User: Which surface of the target does this minibinder cover? The target is a TIM barrel protein from Phascolarctobacterium.

Target: MQWAVSDLAFAGFNKKYLSGLPLTYNIEFFYEFGTDHYWDTVLLPLAQNNKEKRTFSIHGPCVAVNLADSGDEYYLKAYVQTFTYAQKIKAEFVVVHTNEGYHGEAAAVKKLVYQRLTEVISLAQSYGVQVVIENVGLRPCGSLLFDFEEYLALFESYPQALALLDTGHAHVNGWNIPETVKRLQKKLLAVHVHDNDGSGDSHQPVGLGTIEWDHYFASIRDYAPNALQILEYAYIEPGVLTEHLQKLESRYGALRF

Starting binder: MKFTFQERVLLFFLDVAEFYIEEYKKTDDPEYKKEIREWFKNYLEIIKKRFGEKFLNYIIERI

Backbone model:
Amino acid sequence: MQWAVSDLAFAGFNKKYLSGLPLTYNIEFFYEFGTDHYWDTVLLPLAQNNKEKRTFSIHGPCVAVNLADSGDEYYLKAYVQTFTYAQKIKAEFVVVHTNEGYHGEAAAVKKLVYQRLTEVISLAQSYGVQVVIENVGLRPCGSLLFDFEEYLALFESYPQALALLDTGHAHVNGWNIPETVKRLQKKLLAVHVHDNDGSGDSHQPVGLGTIEWDHYFASIRDYAPNALQILEYAYIEPGVLTEHLQKLESRYGALRF
Amino acid sequence: MKFTFQERVLLFFLDVAEFYIEEYKKTDDPEYKKEIREWFKNYLEIIKKRFGEKFLNYIIERI
């Protein structure tokens, strides 16, 4: 079982914390705000001096971009920048959201998103970049556009894309997480691993919410043993994260393919 | 203050803004200074439009 850490935990503190992570950690980086000047200073040196064969992934833009917003004319430019940078760091994949919040009739919005996903995935192919599509949106917030079966159907429409499962979104939306892993199987390339109590998307460390983690990790062992486990926590200090990850590896990392 | 996921992602703006403020002070290249000003203008407009004045003010206070 392979593990990674999302830099979401360090948002606002990246300069202070990223260099302090163990050199063996795989890392997912948020690429937002369209500036290589900053990321070349912070991230590119880590990727270029990668003697430990750590892997990197990129979380695509989700603040300045919304594929469900008909007024968003920036999304292709944002993804060109994202896929260009993915090539620079040899990212294993780029995470793509189907939508953020949306307005209007769901059927019409899904049609718009399908048109735009087709463009984004085709663009990624031209860059030689692997796309993973994440389950996004929260039913209580009215932002859930692609529910369970509709999310799975995306991979019939886009066989060149793979899946990233967000456990927190799934939990809030009442999805059966072990069943989701089983339905995705070898299409499941990565997972955003974080906890909540079912009432909101709190991005808590494993064990601090109500997700049944023993059942989840058993389903990964059985159906998707090679899926990358990305800890996407809202905040955790690097030293605390290191100890926490060691405990997770001890409890679950002995799982075989 | 409890942040939504997008508001937490928006905190990366502070990382980039801090970097660009330092670069603005160091450079004497007028084209680079212009690029930095346009970056601030563009993303502060996006923040205001998508997250409102309250969150924009939160961000501005911390730059």
């Amino acid at each position: 079982m392979q593990w990674a850490v999302s830099d979401l935990a360090f948002a606002g503190f990246n300069k202070k914390y990223l260099s302090g992570l163990p050199l063996t950690y795989n890392i997912e980086f948020f690429y937002e705000f369209g500036t290589d000047h900053y990321w070349d200073t912070v991230l590119l040196p880590l990727a270029q001096n990668n003697k430990e064969k750590r892997t990197f992934s990129i979380h695509g833009p989700c603040v300045a971009v919304n594929l469900a917003d008909s007024g968003d004319e920036y999304y292709l430019k944002a993804y060109v920048q994202t896929f260009t940078y993915a090539q620079k760091i040899k990212a294993e994949f780029v995470v793509v959201h189907t939508n953020e919040g949306y307005h209007g009739e769901a059927a019409a919005v899904k049609k718009l998103v399908y048109q735009r996903l087709t463009e984004v995935i085709s663009l990624a192919q031209s860059y030689g970049v692997q796309v993973v599509i994440e389950n996004v949106g929260l039913r209580p917030c009215g932002s859930l556009l692609f529910d369970f079966e509709e999310y799975l159907a995306l991979f019939e429409s886009y066989p060149q894309a793979l899946a990233l499962l967000d456990t927190g979104h799934a939990h809030v939306n009442g999805w059966n997480i072990p069943e989701t892993v089983k339905r995705l199987q070898k299409k499941l390339l990565a997972v955003h691993v974080h906890d909540n109590d079912g009432s909101g998307d709190s991005h808590q460390p494993v064990g601090l919410g109500t997700i049944e983690w023993d059942h989840y990790f058993a389903s990964i062992r059985d159906y998707a043993p090679n899926a990358l486990q990305i800890l996407e926590y809202a905040y955790i200090e690097p030293g605390v994260l290191t100890e926490h990850l060691q405990k997770l590896e001890s409890r679950y990392g002995a799982l075989r393919f | 203050m409890k942040f939504t996921f997008q508001e937490r992602v928006l905190l990366f703006f502070l990382d980039v803004a801090e970097f660009y403020i330092e670069e603005y002070k160091k450079t004497d290249d007028p084209e680079y200074k212009k690029e930095i000003r346009e970056w601030f203008k563009n993303y502060l407009e996006i923040i205001k439009k998508r997250f409102g004045e309250k969150f924009l003010n939160y961000i501005i206070e911390r730059i």

Model: It covers loops around target Ala11, Phe33 and Val63, plus the helix bearing target His37 and Tyr38. The binder's first helix makes most of the contacts, supported by its second. All structures and binding effects here come from computational prediction, not laboratory measurement.

User: Does replacing binder Glu35 with Thr make it bind less well?

Model: No, it is predicted to bind about as well. On the second helix, Glu35 hydrogen-bonds to target His37, whereas Thr finds no lasting partner. Binder Glu23 bonds to that histidine instead, which may compensate. The start remains the running best.

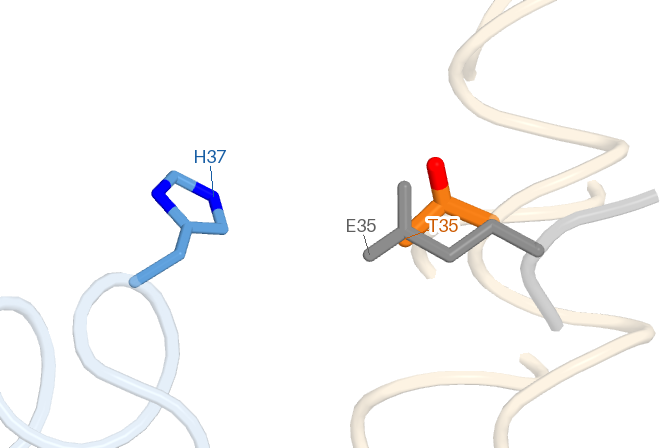
Binder Glu35 to Thr beside target His37, with the old side chain gray, the new one orange and target residues blue. Here and below, any dashes link polar atoms that lie close in one sampled model; some don't hold up in repeat predictions, and the text doesn't count them.

User: I only have budget for improvements. Does Asp15 to Ile qualify?

Model: It doesn't; predicted binding goes down. From the first helix, Asp15 hydrogen-bonds to the backbone of target Gly12, Phe13 and Asn14. Ile has no polar group to offer that loop and only rests against target Ala11, which may contribute to the drop.

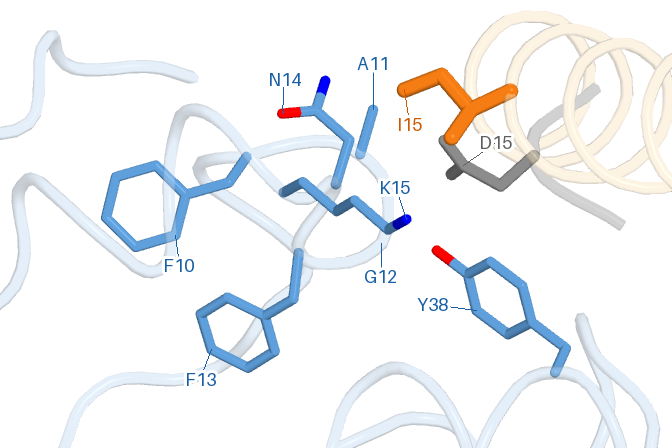
Binder Asp15 to Ile, with target Ala11, Gly12, Phe13 and Asn14.

User: What is the effect of Asp15 to Leu with Tyr43 to Phe?

Model: Neutral, as predicted. Leu15 gives up the loop bonds and just grazes target Tyr38. On the second helix, Phe43 stays against target Phe33 but loses the tyrosine's hydrogen bonds. Binder Phe12 gains contact with target Tyr38 and Trp39, possibly offsetting these losses, so Asp15 is not always required.

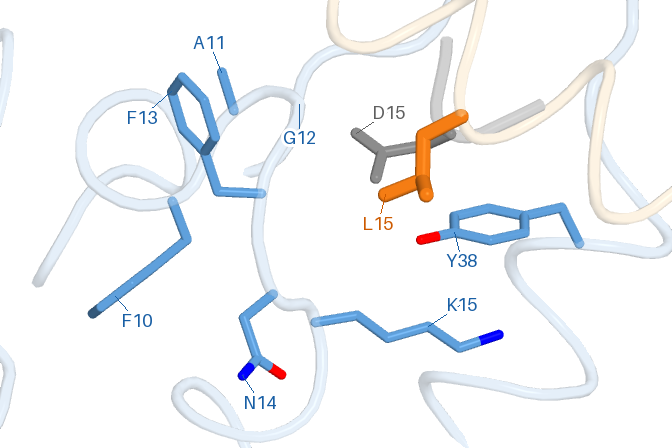
Binder Asp15 to Leu, with target Gly12, Asn14 and Tyr38.

User: Does the Leu10 to Ala design bind less well than the running best?

Model: No, it is predicted to bind better, and it becomes the running best. Leu10, on the first helix, touches target Phe33 and Val63, while Ala keeps only Val63. The smaller side chain may let the helix settle differently, since binder Phe13 now reaches target Glu32 and Thr35.

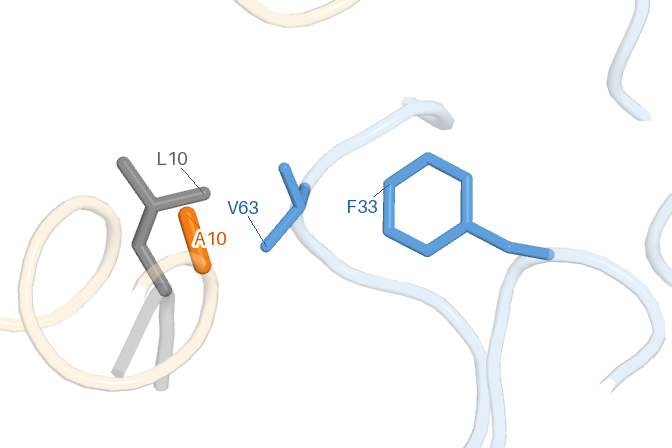
Binder Leu10 to Ala, with target Phe33 and Val63.

User: Does Phe12 to Tyr with Tyr32 to Arg qualify as an improvement?

Model: It doesn't; modelled binding falls. Binder Phe12 lies against target Asp7, Leu8 and Ala11, and Tyr adds hydrogen bonds to Asp7 and Leu8. On the second helix, Arg32 loses the ring's contact with target His37. Either that loss or the cost of burying a hydroxyl could be responsible.

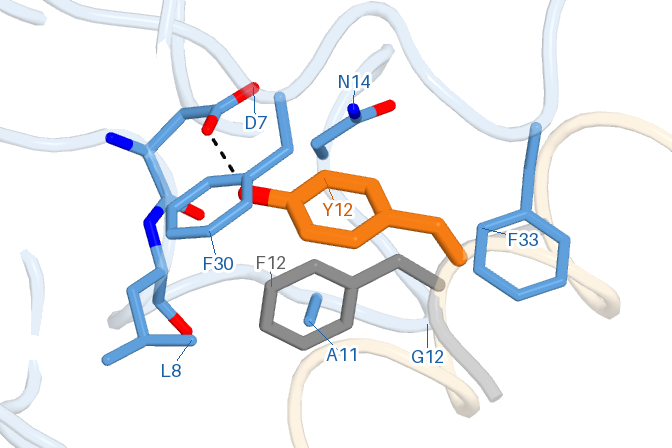
Binder Phe12 to Tyr, with target Asp7, Leu8, Ala11 and Phe30.

User: What is the effect of Val16 to Lys?

Model: Neutral, by prediction. Val16, on the first helix, sits against target Thr35 and Tyr38. Lysine's long hydrocarbon stem preserves those contacts, and the residue also reaches target Trp39 and bonds to the backbone of target Glu32. Binder Phe13 loses contacts, perhaps cancelling the gain.

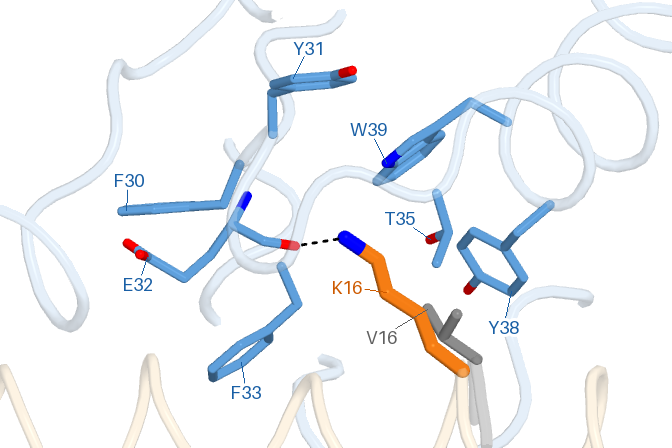
Binder Val16 to Lys, with target Glu32, Thr35, Tyr38 and Trp39.

User: Does Phe13 to Trp bind less well than the running best?

Model: Yes, it is predicted to bind less well. Binder Phe13 meets target Glu32, Phe33 and Thr35, and the larger Trp adds target Phe30 and Tyr31. Nothing is lost, so the contacts do not explain the decline.

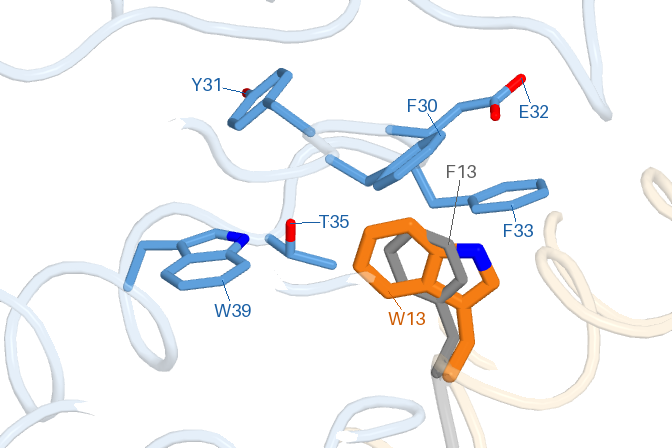
Binder Phe13 to Trp, with target Phe30, Tyr31, Glu32, Phe33 and Thr35.

User: Does Arg8 to Trp earn a place in my budget?

Model: It doesn't; predicted binding is flat. Here Arg8, on the first helix, only brushes target Leu8, His203 and Ala234, and Trp makes no stable contact. There is probably little to lose at this position.

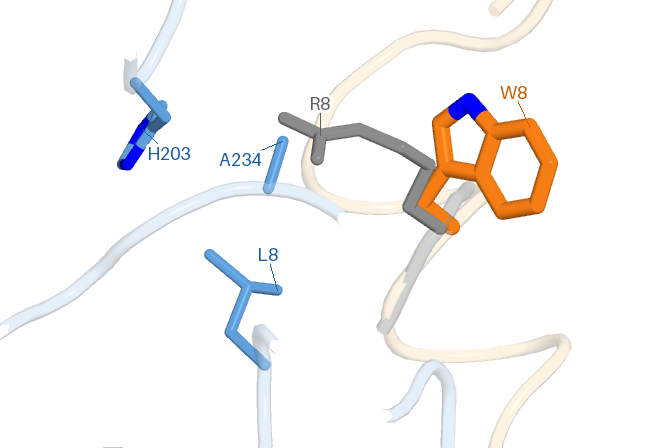
Binder Arg8 to Trp, with target Leu8, His203 and Ala234.

User: How does Asn42 to Phe affect binding?

Model: Positively, in the prediction. Asn42, on the second helix, hardly reaches target Phe33, whereas Phe lies against target Tyr74. Pairing aromatic rings plausibly buries surface that the short amide leaves open. Phe42 joins Ala10 in the running best.

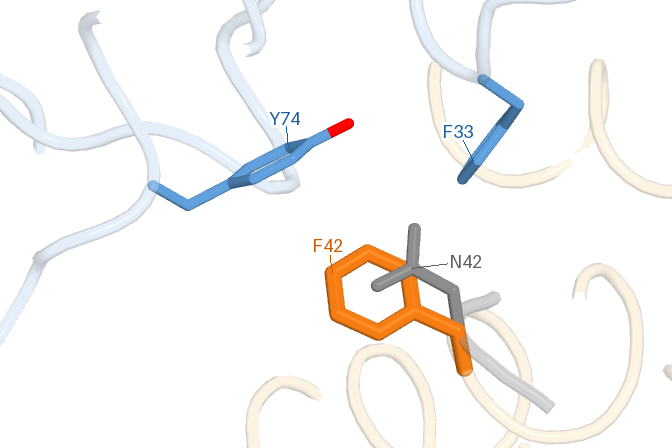
Binder Asn42 to Phe, with target Phe33 and Tyr74.

User: Does Tyr20 to Met weaken binding?

Model: No, it is expected to bind about as well. Tyr20, on the first helix, hydrogen-bonds to target Thr35 and touches target His37. Met keeps only a nonpolar contact with Thr35, but binder Glu23 gains a bond to the histidine, perhaps making up the difference.

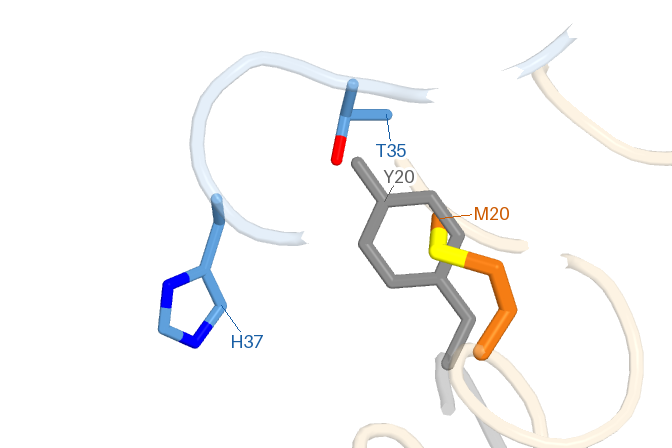
Binder Tyr20 to Met, with target Thr35 and His37.

User: Does Phe19 to Leu qualify as an improvement?

Model: It doesn't; computed binding stays level. Phe19, on the first helix, spans target His37, Tyr38 and Thr41. Leu loses Thr41 but still covers the others, suggesting that a smaller hydrophobic group suffices.

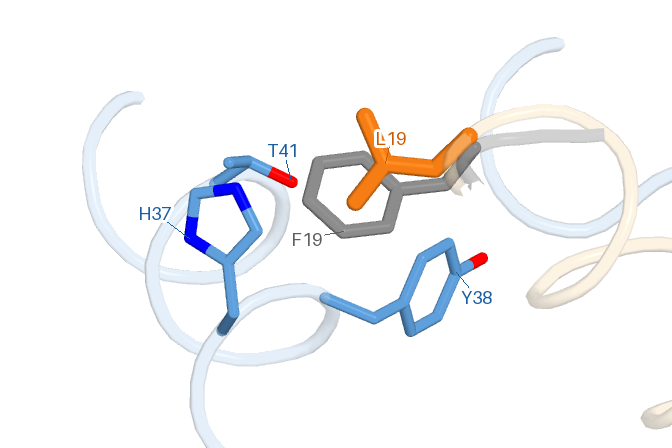
Binder Phe19 to Leu, with target His37, Tyr38 and Thr41.

User: And Arg8 to Tyr?

Model: Neutral, as modelled. In the running best, Arg8 touches target Ala234 and hydrogen-bonds to its backbone. Tyr keeps the contact without the bond, which therefore seems to contribute little.

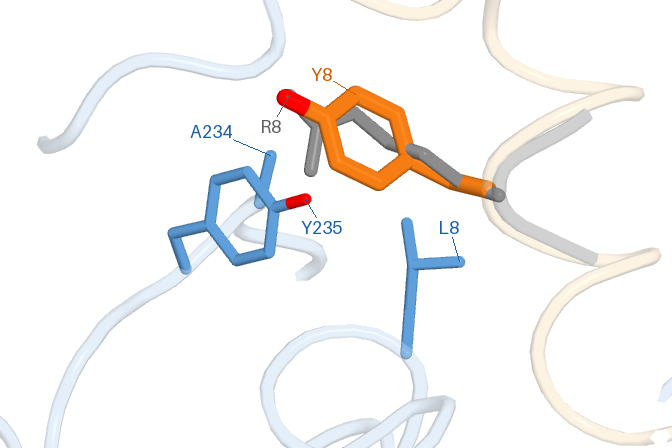
Binder Arg8 to Tyr, with target Leu8, Ala234 and Tyr235.

User: Does a design with Tyr43 to Gly and Phe51 to Leu bind less well?

Model: No, it is predicted to bind better, and both replacements enter the running best. Tyr43 touches target Phe33 and Ala64 and bonds to target Tyr74, while Gly only skims Phe33. Leu51, also on the second helix, retains the contact with target Val63. Less bulk may allow closer seating, as binder Ala10 now meets target Phe33, but neither replacement can be credited alone.

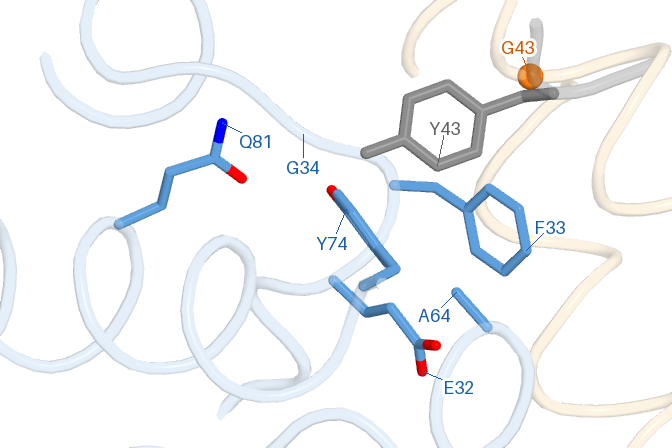
Binder Tyr43 to Gly, with target Phe33, Ala64 and Tyr74.

User: Is Arg8 to Lys worth my budget?

Model: It isn't; predicted binding is about unchanged. Lys preserves the positive charge and the backbone bond to target Ala234, and adds contacts with target Leu8, Ala11 and Tyr235. The position appears tolerant rather than decisive.

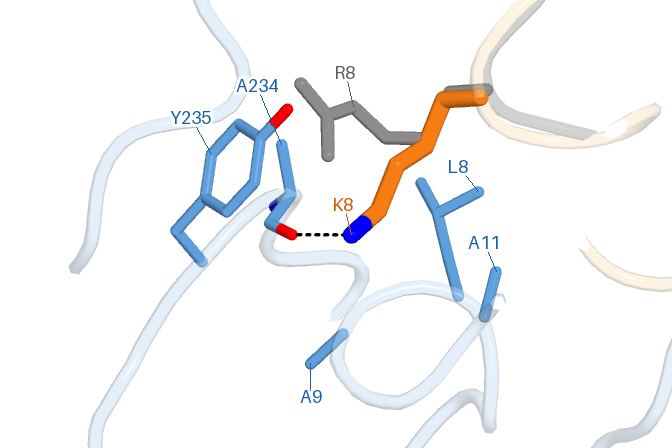
Binder Arg8 to Lys, with target Leu8, Ala11, Ala234 and Tyr235.

User: What is the effect of Gln6 to Phe with Trp39 to Gln?

Model: Negative, by prediction. Binder Gln6 and Trp39 hydrogen-bond to the backbone of target Cys62 and Phe33, respectively. Phe6 merely leans on target Cys62 and Glu100, and Gln39 shifts to target Thr35. Losing those bonds is a plausible cause, though the two effects cannot be separated.

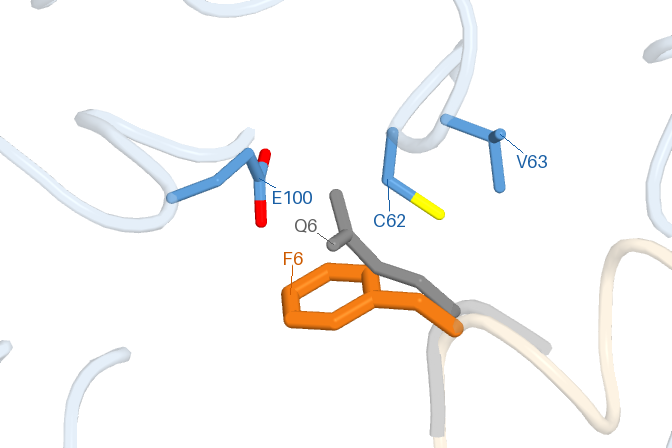
Binder Gln6 to Phe, with target Cys62, Val63 and Glu100.

User: Does Phe5 to Met bind less well than the running best?

Model: No, about as well in the prediction. Early in the first helix, Phe5 nestles among target Leu8, Phe30, Cys62 and His203. Met retains Leu8 and His203, so a flexible hydrophobic side chain seems adequate.

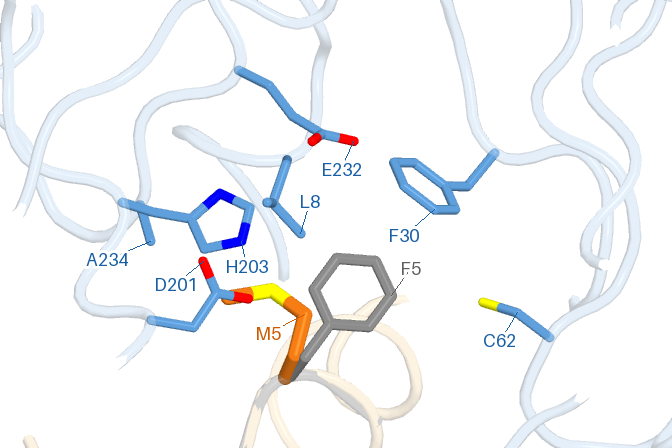
Binder Phe5 to Met, with target Leu8, Phe30, Cys62 and His203.

User: Does Phe13 to Trp with Phe19 to Met qualify as an improvement?

Model: It doesn't; modelled binding is flat. Trp13 touches target Phe33 just as Phe does, and Met19 keeps target His37 and Tyr38 while losing Thr41. The earlier penalty for Trp is absent, perhaps owing to the intervening replacements or to Met19.

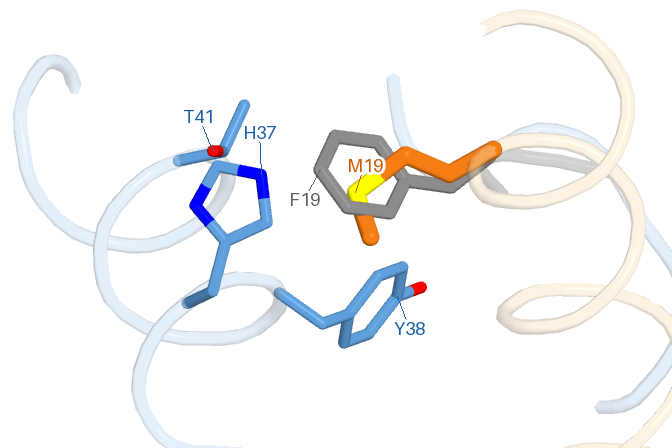
Binder Phe19 to Met, with target His37, Tyr38 and Thr41.

User: What do Phe12 to Tyr and Tyr32 to Arg do on this running best?

Model: The predicted effect is negative again. Tyr12 adds hydrogen bonds to target Asp7 and Leu8 but leaves target Asn14. Arg32 gives up both a hydrogen bond and ring contact with target His37. The new polar contacts apparently fail to cover the cost, and either replacement could be responsible.

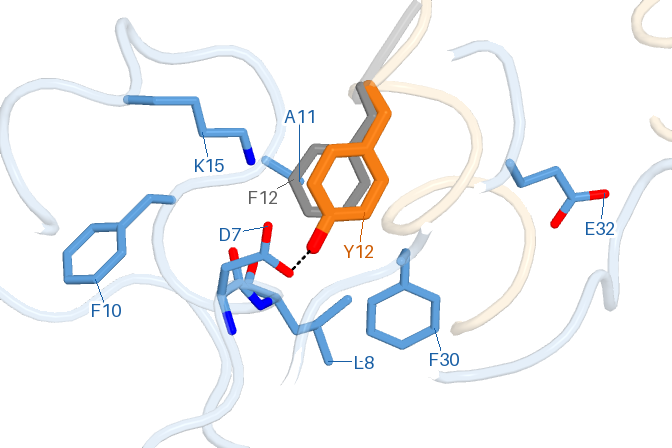
Binder Phe12 to Tyr, with target Asp7, Leu8, Lys15 and Phe30.

User: Which design is best overall?

Model: The one carrying Leu10 to Ala, Asn42 to Phe, Tyr43 to Gly and Phe51 to Leu. It is predicted to bind far better than the start, with a confidently modelled interface.

Final binder: MKFTFQERVALFFLDVAEFYIEEYKKTDDPEYKKEIREWFKFGLEIIKKRLGEKFLNYIIERI

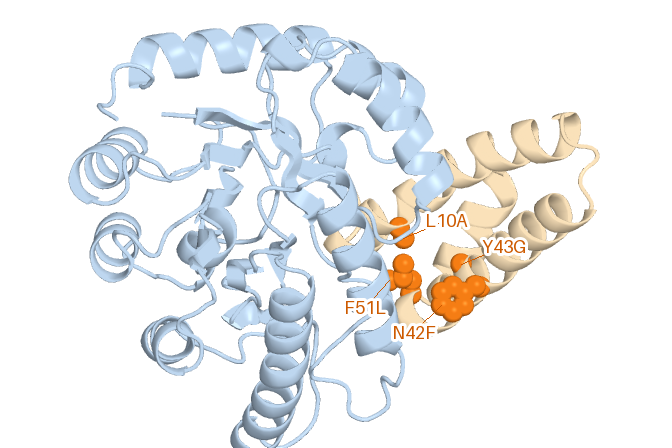
The whole final complex, with the target pale blue, the binder pale orange and side chains that differ from the start as orange spheres.

User: What does this target want from a binder?

Model: The predictions favor a largely hydrophobic first helix, with binder Phe5, Val9, Phe12 and Phe13 covering target Leu8, Phe30, Phe33 and Val63, and binder Phe19 against target His37 and Tyr38. Binder Gln6, Asp15 and Trp39 supply hydrogen bonds to loop backbone, and binder Arg50 forms salt bridges with target Asp69 and Asp72.

They also favor a small side chain at binder position 10, an aromatic ring at 42 facing target Tyr74, and Gly43 together with Leu51. Binder position 8 accepts varied chemistry, while 5, 19 and 20 tolerate nonaromatic hydrophobic residues.

In the binder, they argue against Ile15, Tyr12 paired with Arg32, and Phe6 paired with Gln39, and Trp13 is risky in some settings. Extra contacts alone do not ensure better predicted binding, and around target Phe33 and Val63, leaving room seems more useful than adding bulk.